# Side-chain substitutions in a nanobody against a bacterial XRE family regulator

The target was a bacterial XRE family transcriptional regulator: MSKTITPWGRQCKAQLAIKGISLTGLSDATGLSRTYLSAIINGRITAPSETINKINQALDIQQEANACL

The starting nanobody, numbered sequentially along its chain rather than by an antibody scheme, was: QVQLQESGGGLVQAGGSLRLSCAASGQTDSIFGMGWFRQAPGKEREFVALIGLKDGSTYYADSVQGRFTISRDNAETTVYLQMNSLKPEDTAVYYCAAEVEGASNSGRVTQYWGQGTQVTVSS

Predicted complex (target, then binder):
């Protein structure tokens, strides 16, 4: 595939499972559609940093400062 | 339980057009997204296009942006892929996929797949 799930996407899936959060629950918490979330998390499309930050906040994923540089 | 049936594949000259259809049956109310993937001989299956069934949003792979259009029939759970300006590198088996949220609170998404329809673009 030209794009595949990333380590960040795998971390998202892990955090969803750990926290017991459904995709619908993540959609509600972030304001992003389930289709968009699925596409981003599975590496089908890329998303802006602001969108990634919303997901990280909802899943308690600590973003490394260097990833933004 | 979702069943998907693709149609519309075939042989076409480069620069031509084809329209693929995918009809979903079964527990279709739970489908939140549908789309298309393709697999060329000797290559991995790749994403082509996706449409959100609740909000109508569309997403495309870079390689097809501007040439392919995904759409849906609101009266039935059917999606279409209009493929214009076809190139020999678009030759592949095209698979319809449907996304259903799993029953558990784990964020799982179940993907259902059709059997595929062959698209061949000759030069």
């Amino acid at each position: 595939m030209s794009k595949t799930i990333t380590p960040w996407g795998r971390q998202c899936k892990a955090q969803l499972a750990i926290k017991g959060i459904s995709l619908t629950g993540l959609s509600d918490a972030t304001g992003l559609s389930r289709t968009y979330l699925s596409a981003i998390i599975n590496g089908r499309i890329t998303a802006p940093s602001e969108t990634i930050n919303k997901i990280n906040q909802a899943l308690d994923i600590q973003q490394e400062a260097n990833a933004c540089l | 339980q979702v069943q998907l049936q693709e149609s519309g594949g075939g042989l076409v000259q480069a620069g031509g057009s084809l329209r693929l259809s995918c009809a979903a049956s079964g527990q279709t109310d739970s489908i939140f997204g549908m789309g298309w993937f393709r697999q060329a001989p000797g290559k991995e299956r790749e994403f082509v296009a996706l449409i959100g069934l609740k909000d109508g949003s569309t997403y495309y792979a870079d390689s097809v942006q501007g040439r392919f259009t995904i759409s849906r029939d609101n009266a039935e759970t059917t999606v279409y892929l209009q493929m214009n300006s076809l190139k020999p590198e678009d030759t592949a088996v095209y698979y319809c996929a449907a996304e259903v949220e799993g029953a558990s609170n784990s964020g799982r998404v179940t993907q259902y797949w059709g059997q595929g329809t062959q698209v061949t673009v000759s030069s």

Every structure and outcome below reflects a computed prediction of the interface, not a laboratory measurement.

Candidate 1. With S106D in the binder's CDR3, predicted affinity improved. Serine had rested against the target's helical residue A17, and aspartate did the same. The substitution added a negative charge, but no new salt bridge or hydrogen bond appeared at this position, so the contacts did not explain the gain. The variant became the parent sequence, the design against which the next candidate was compared.

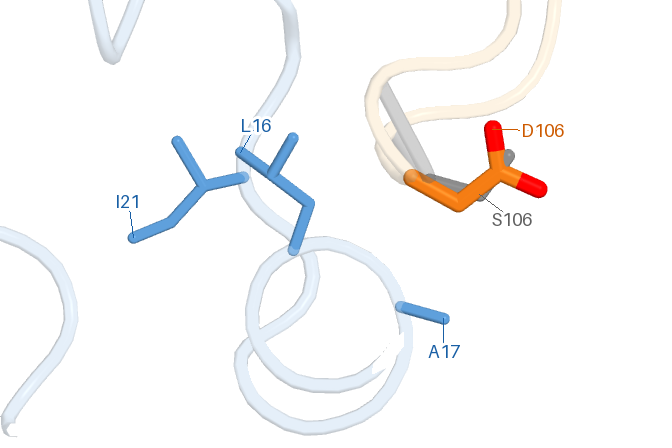
S106D beside target L16, A17 and I21, with the old side chain in gray, the new one in orange and the target's residues in blue. Throughout, dashed lines are the polar contacts of just the one model drawn; the text goes by what most predictions agree on, which may be fewer bonds.

Candidate 2. L50V, in CDR2, yielded a binder predicted to hold the target more tightly. Both leucine and valine packed against T35 in a target helix. Valine is shorter and has fewer conformations, so it may have kept the nonpolar contact with less crowding. L50V joined S106D in the parent sequence.

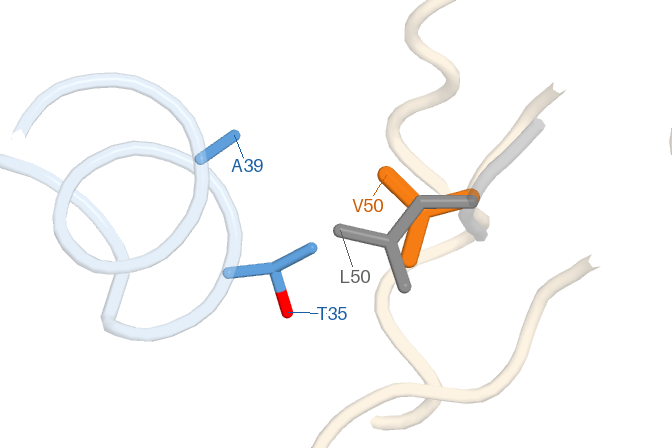
L50V shown with target T35 and A39.

Candidate 3. S57P, also in CDR2, amounted to a loss for predicted binding. Serine had only grazed the target's loop residue S33, and proline grazed it too, leaving no change in contacts to account for the result. Proline restricts the backbone and lacks an amide hydrogen, which may have disturbed the binder's loop. The substitution was discarded.

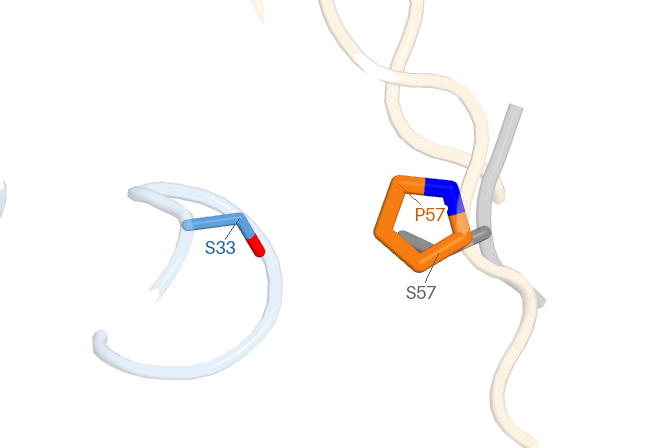
S57P shown with target S33.

Candidate 4. Under S57K, modelled binding was essentially unaffected. The faint contact with target S33 disappeared, and lysine found no lasting partner. The position evidently contributed little directly and could accept a long, charged side chain, which supported a backbone explanation for the cost of proline. The parent sequence kept S57.

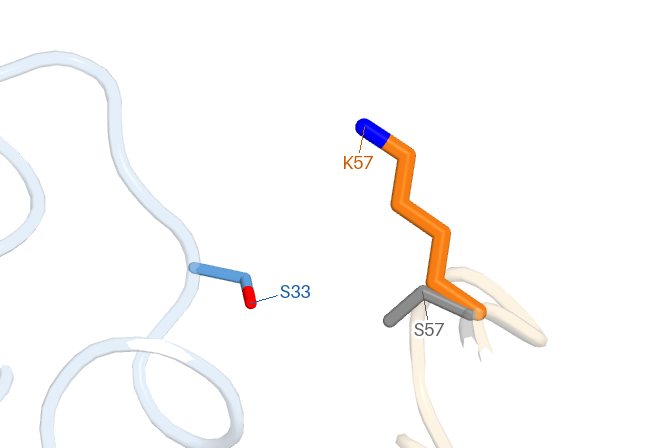
S57K shown with target S33.

Candidate 5. G33Y, in the binder's CDR1, was predicted to be highly detrimental to binding. Glycine had lain just within reach of target T35, whereas the tyrosine variant could not be placed on the target with confidence. The slight contact of a glycine can mean that there is room for nothing larger, and the ring probably obstructed the approach of the helix. G33 was retained.

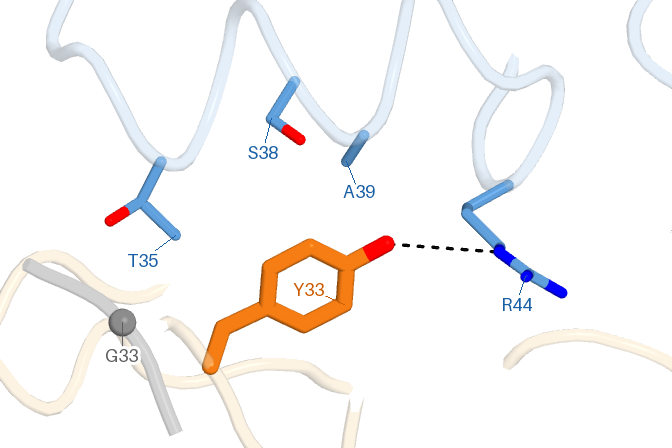
Binder G33Y shown with target T35, S38, A39 and R44.

Candidate 6. In a word, the prediction for E101Q in CDR3 was worse. Glutamate had packed against target L23 and T24, hydrogen-bonded to the backbone of both and to the T24 side chain, and formed a salt bridge with R34. Glutamine kept the hydrogen bonds to T24 but lost the rest. Since the two side chains are similar in size, the result pointed to the carboxylate, which can accept bonds from backbone amides while pairing with an arginine. E101 stayed.

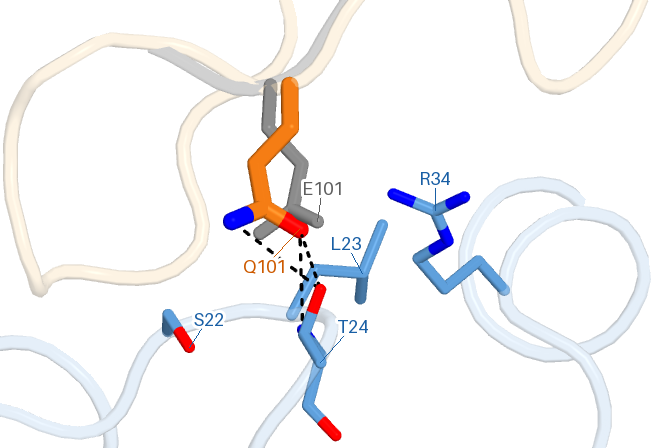
E101Q shown with target S22, L23, T24 and R34.

Candidate 7. With Y59L in CDR2, predicted affinity was severely compromised. Tyrosine had spread across target T35, Y36 and I45; leucine still met Y36 and I45 but no longer reached T35. A new backbone hydrogen bond between binder R45 and target M1 did not make up the difference. Hydrophobicity alone seemed insufficient where a long, flat ring had spanned helix and loop, and the substitution was dropped.

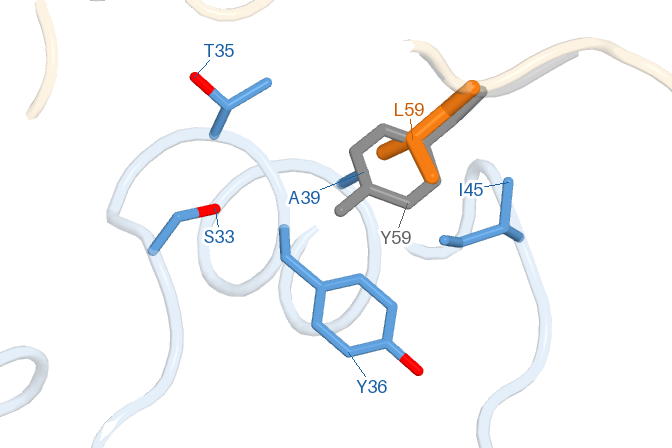
Y59L shown with target S33, T35, Y36, A39 and I45.

Candidate 8. F32K, in CDR1, yielded a binder expected to hold the target far more loosely. Phenylalanine had nestled against target L23, R34 and T35, with a hydrogen bond from its backbone to T35. The lysine variant had no reliable bound arrangement. A flexible cation was probably a poor replacement for a nonpolar ring, particularly beside the positive charge of R34. F32 was kept.

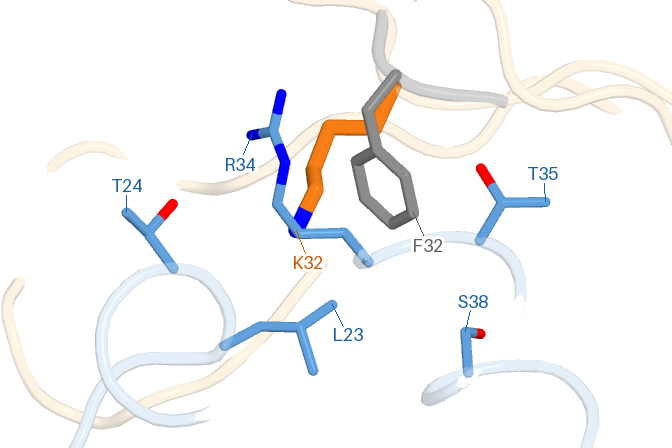
F32K, laid onto the parent's pose, shown with target L23, T24, R34, T35 and S38.

Candidate 9. F32H represented a large loss for predicted binding. Histidine packed only against target R34, giving up the contacts with L23 and T35 and the backbone hydrogen bond. Binder E101 also ceased to pack against target T24. A smaller, more polar ring apparently could not stand in for phenylalanine, and the disturbance extended to CDR3. The parent sequence was unchanged.

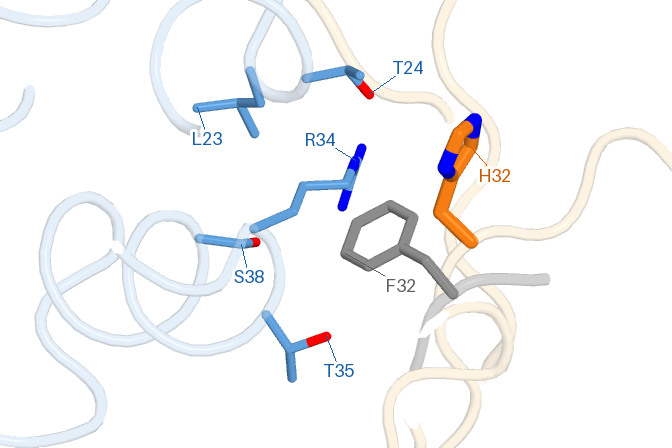
F32H shown with target L23, T24, R34, T35 and S38.

Candidate 10. Under N105Y, in CDR3, computed binding to the target was worse. In the parent sequence, residue 105 formed a backbone-to-backbone hydrogen bond with target I21. Tyrosine lay against target G20 instead, and that bond was absent. The bulky ring may have shifted the two loops out of register, trading a directional interaction for a shallow surface contact. It was not carried forward.

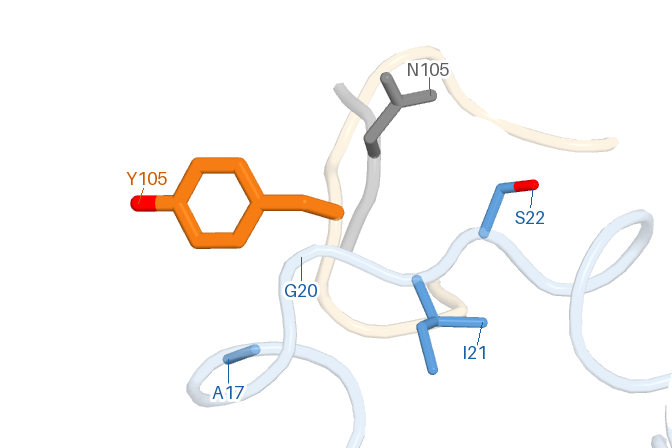
N105Y shown with target A17, G20, I21 and S22.

Candidate 11. G52Y, in CDR2, was predicted to be very damaging to binding. Glycine had made only glancing contact with target T35, and with tyrosine no trustworthy complex emerged. As at binder position 33, the absence of a side chain seemed to let the target helix sit close. G52 remained.

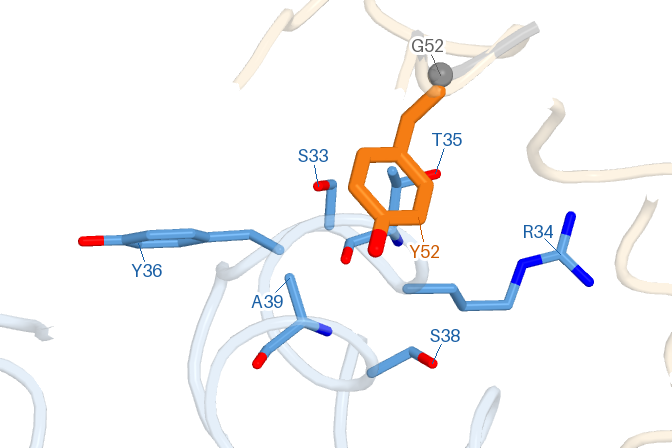
G52Y, laid onto the parent's pose, shown with target S33, R34, T35, Y36, S38 and A39.

Candidate 12. The prediction for N105G could be summed up as neutral. The backbone hydrogen bond to target I21 gave way to one with the neighboring S22. Removing the side chain thus carried no evident cost, suggesting that the main chain did the work here and could use either partner. With nothing gained, N105 stayed in the parent sequence.

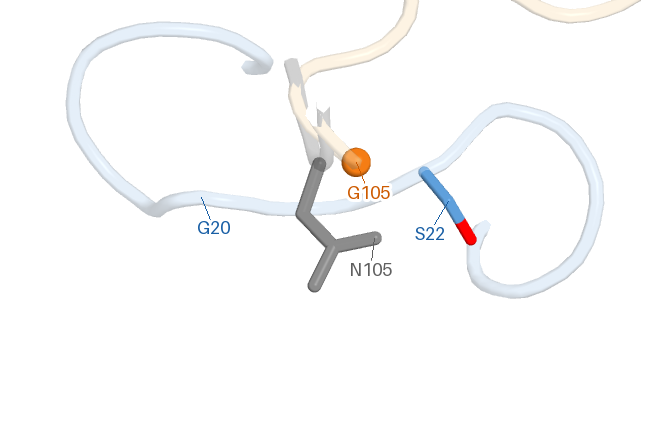
N105G shown with target G20 and S22.

Candidate 13. With E99Y in CDR3, predicted affinity fell sharply. Glutamate had hydrogen-bonded to target S38 and formed a salt bridge with target R44, linking the helix to the following loop. The tyrosine variant gave no dependable binding geometry. Its hydroxyl could in principle form hydrogen bonds, but the loss of charge and the added bulk were both likely liabilities. It was set aside.

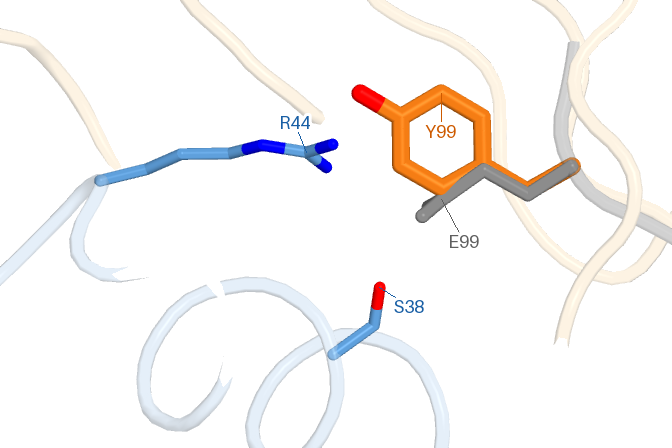
E99Y, laid onto the parent's pose, shown with target S38 and R44.

Candidate 14. N105S yielded a binder predicted to be roughly equivalent to the parent sequence. Serine preserved the backbone bond with target I21 and added hydrogen bonds to the backbone of G20 and S22. These brought no clear benefit, perhaps because exposed polar groups merely exchange water for a protein partner. N105 was again retained.

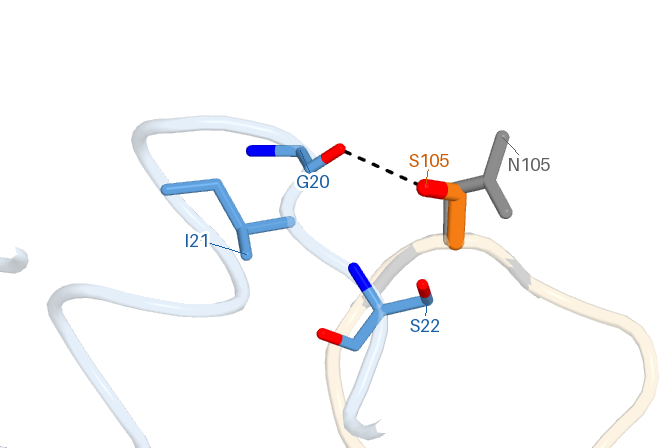
N105S shown with target G20, I21 and S22.

Candidate 15. F32Q came out as a heavy loss for modelled binding. Like histidine, glutamine kept only the packing against target R34, and binder E101 lost its packing against T24. Elsewhere, binder D55 and S57 gained hydrogen bonds to target S33, and binder E99 gained a salt bridge with R34. These polar additions evidently could not replace the fit of the phenyl ring against L23 and T35. F32 stayed.

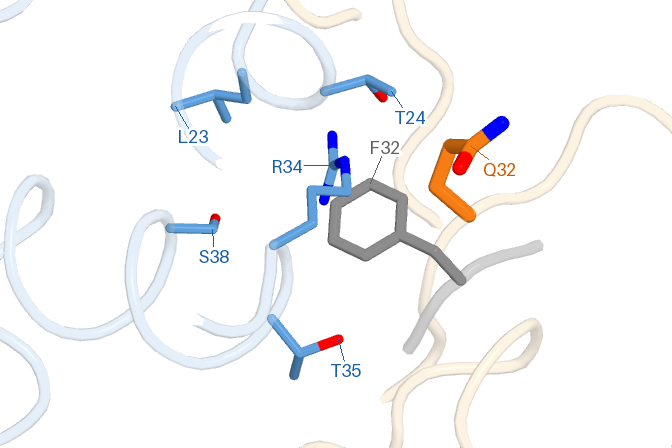
F32Q shown with target L23, T24, R34, T35 and S38.

Candidate 16. Under G52I, predicted binding was far worse. In place of glycine's slight contact with target T35, the branched side chain left the complex without a well-defined pose. Since aliphatic and aromatic replacements both fared badly, the likely cause was lack of space, or a backbone conformation that favored glycine. The substitution was rejected.

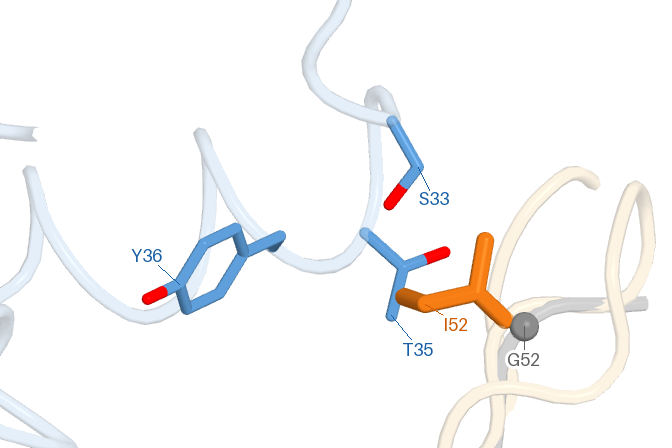
G52I, laid onto the parent's pose, shown with target S33, T35 and Y36.

Candidate 17. E99R was predicted to be strongly detrimental to binding. The glutamate that had engaged target S38 and R44 became a longer, positive residue, and no convincing complex was obtained. Repulsion from R44 was plausible, although the result with neutral tyrosine suggested that losing the carboxylate or adding bulk was already enough. E99 was kept.

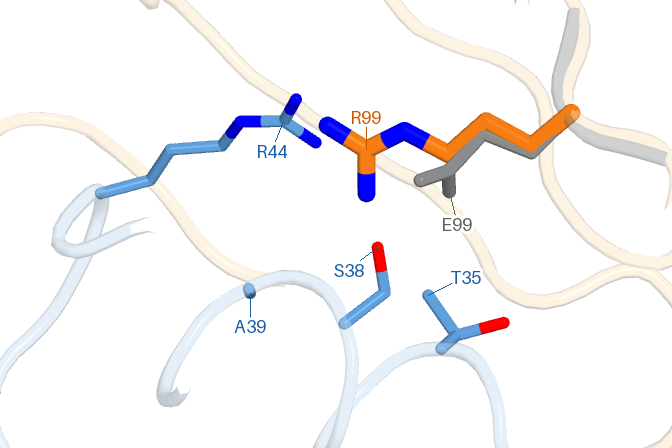
E99R, laid onto the parent's pose, shown with target T35, S38, A39 and R44.

Candidate 18. For D55G in CDR2, the one-word prediction was worse. Aspartate had merely brushed target S33, and glycine made no persistent contact. So small a change did not readily explain the decline. Greater loop flexibility, or the loss of a negative charge facing a basic target, may have contributed. D55 remained.

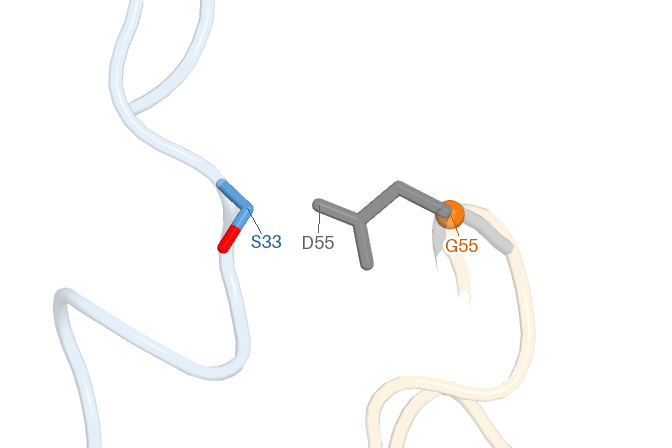
D55G shown with target S33.

Candidate 19. With E101R, predicted affinity was gravely compromised. Glutamate had engaged target L23, T24 and R34, whereas the arginine variant could not be positioned reliably. Arginine donates hydrogen bonds rather than accepting them, and would have brought a positive charge toward R34. The order of glutamate, then glutamine, then arginine was consistent with a site that preferred an anionic acceptor. The substitution was not adopted.

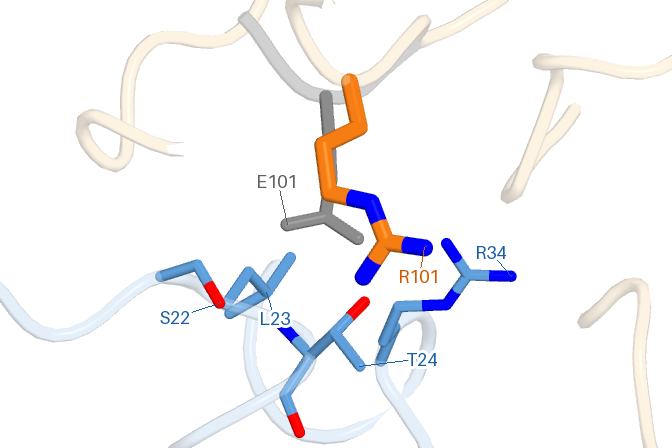
E101R, laid onto the parent's pose, shown with target S22, L23, T24 and R34.

The best design overall carried L50V and S106D. It had a confidently modelled interface and was predicted to bind far better than the starting nanobody. Its sequence was: QVQLQESGGGLVQAGGSLRLSCAASGQTDSIFGMGWFRQAPGKEREFVAVIGLKDGSTYYADSVQGRFTISRDNAETTVYLQMNSLKPEDTAVYYCAAEVEGASNDGRVTQYWGQGTQVTVSS

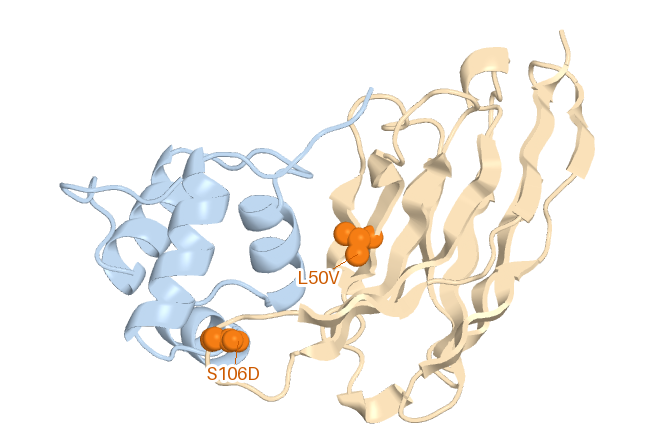
The final complex, with the target in pale blue, the binder in pale orange and the side chains that differ from the start as orange spheres.

The predictions favored a binder fitted closely around the target helix bearing R34, T35, Y36 and S38. Binder F32 supplied a nonpolar ring against L23, R34 and T35, and Y59 a broad aromatic surface across T35, Y36 and I45. Near T35, small residues were preferred: glycine at binder positions 33 and 52, and valine over leucine at 50. Acidic side chains were favored at binder position 99, facing target S38 and R44, and at 101, facing R34 and the backbone of L23 and T24. The framework residues F37 and F47 also packed against target R44, though neither was varied.

At the margins, the predictions favored aspartate over serine at binder position 106 and over glycine at 55, for reasons the contacts left open. Binder N105 and G107 met target I21 through the main chain, and position 105 tolerated glycine or serine, while position 57 tolerated lysine. The changes to avoid, by these predictions, were polar or charged replacements for F32, leucine for Y59, loss or reversal of either glutamate's charge, bulk at 33, 52 or 105, and proline at 57. Extra hydrogen bonds elsewhere did not compensate for lost aromatic packing.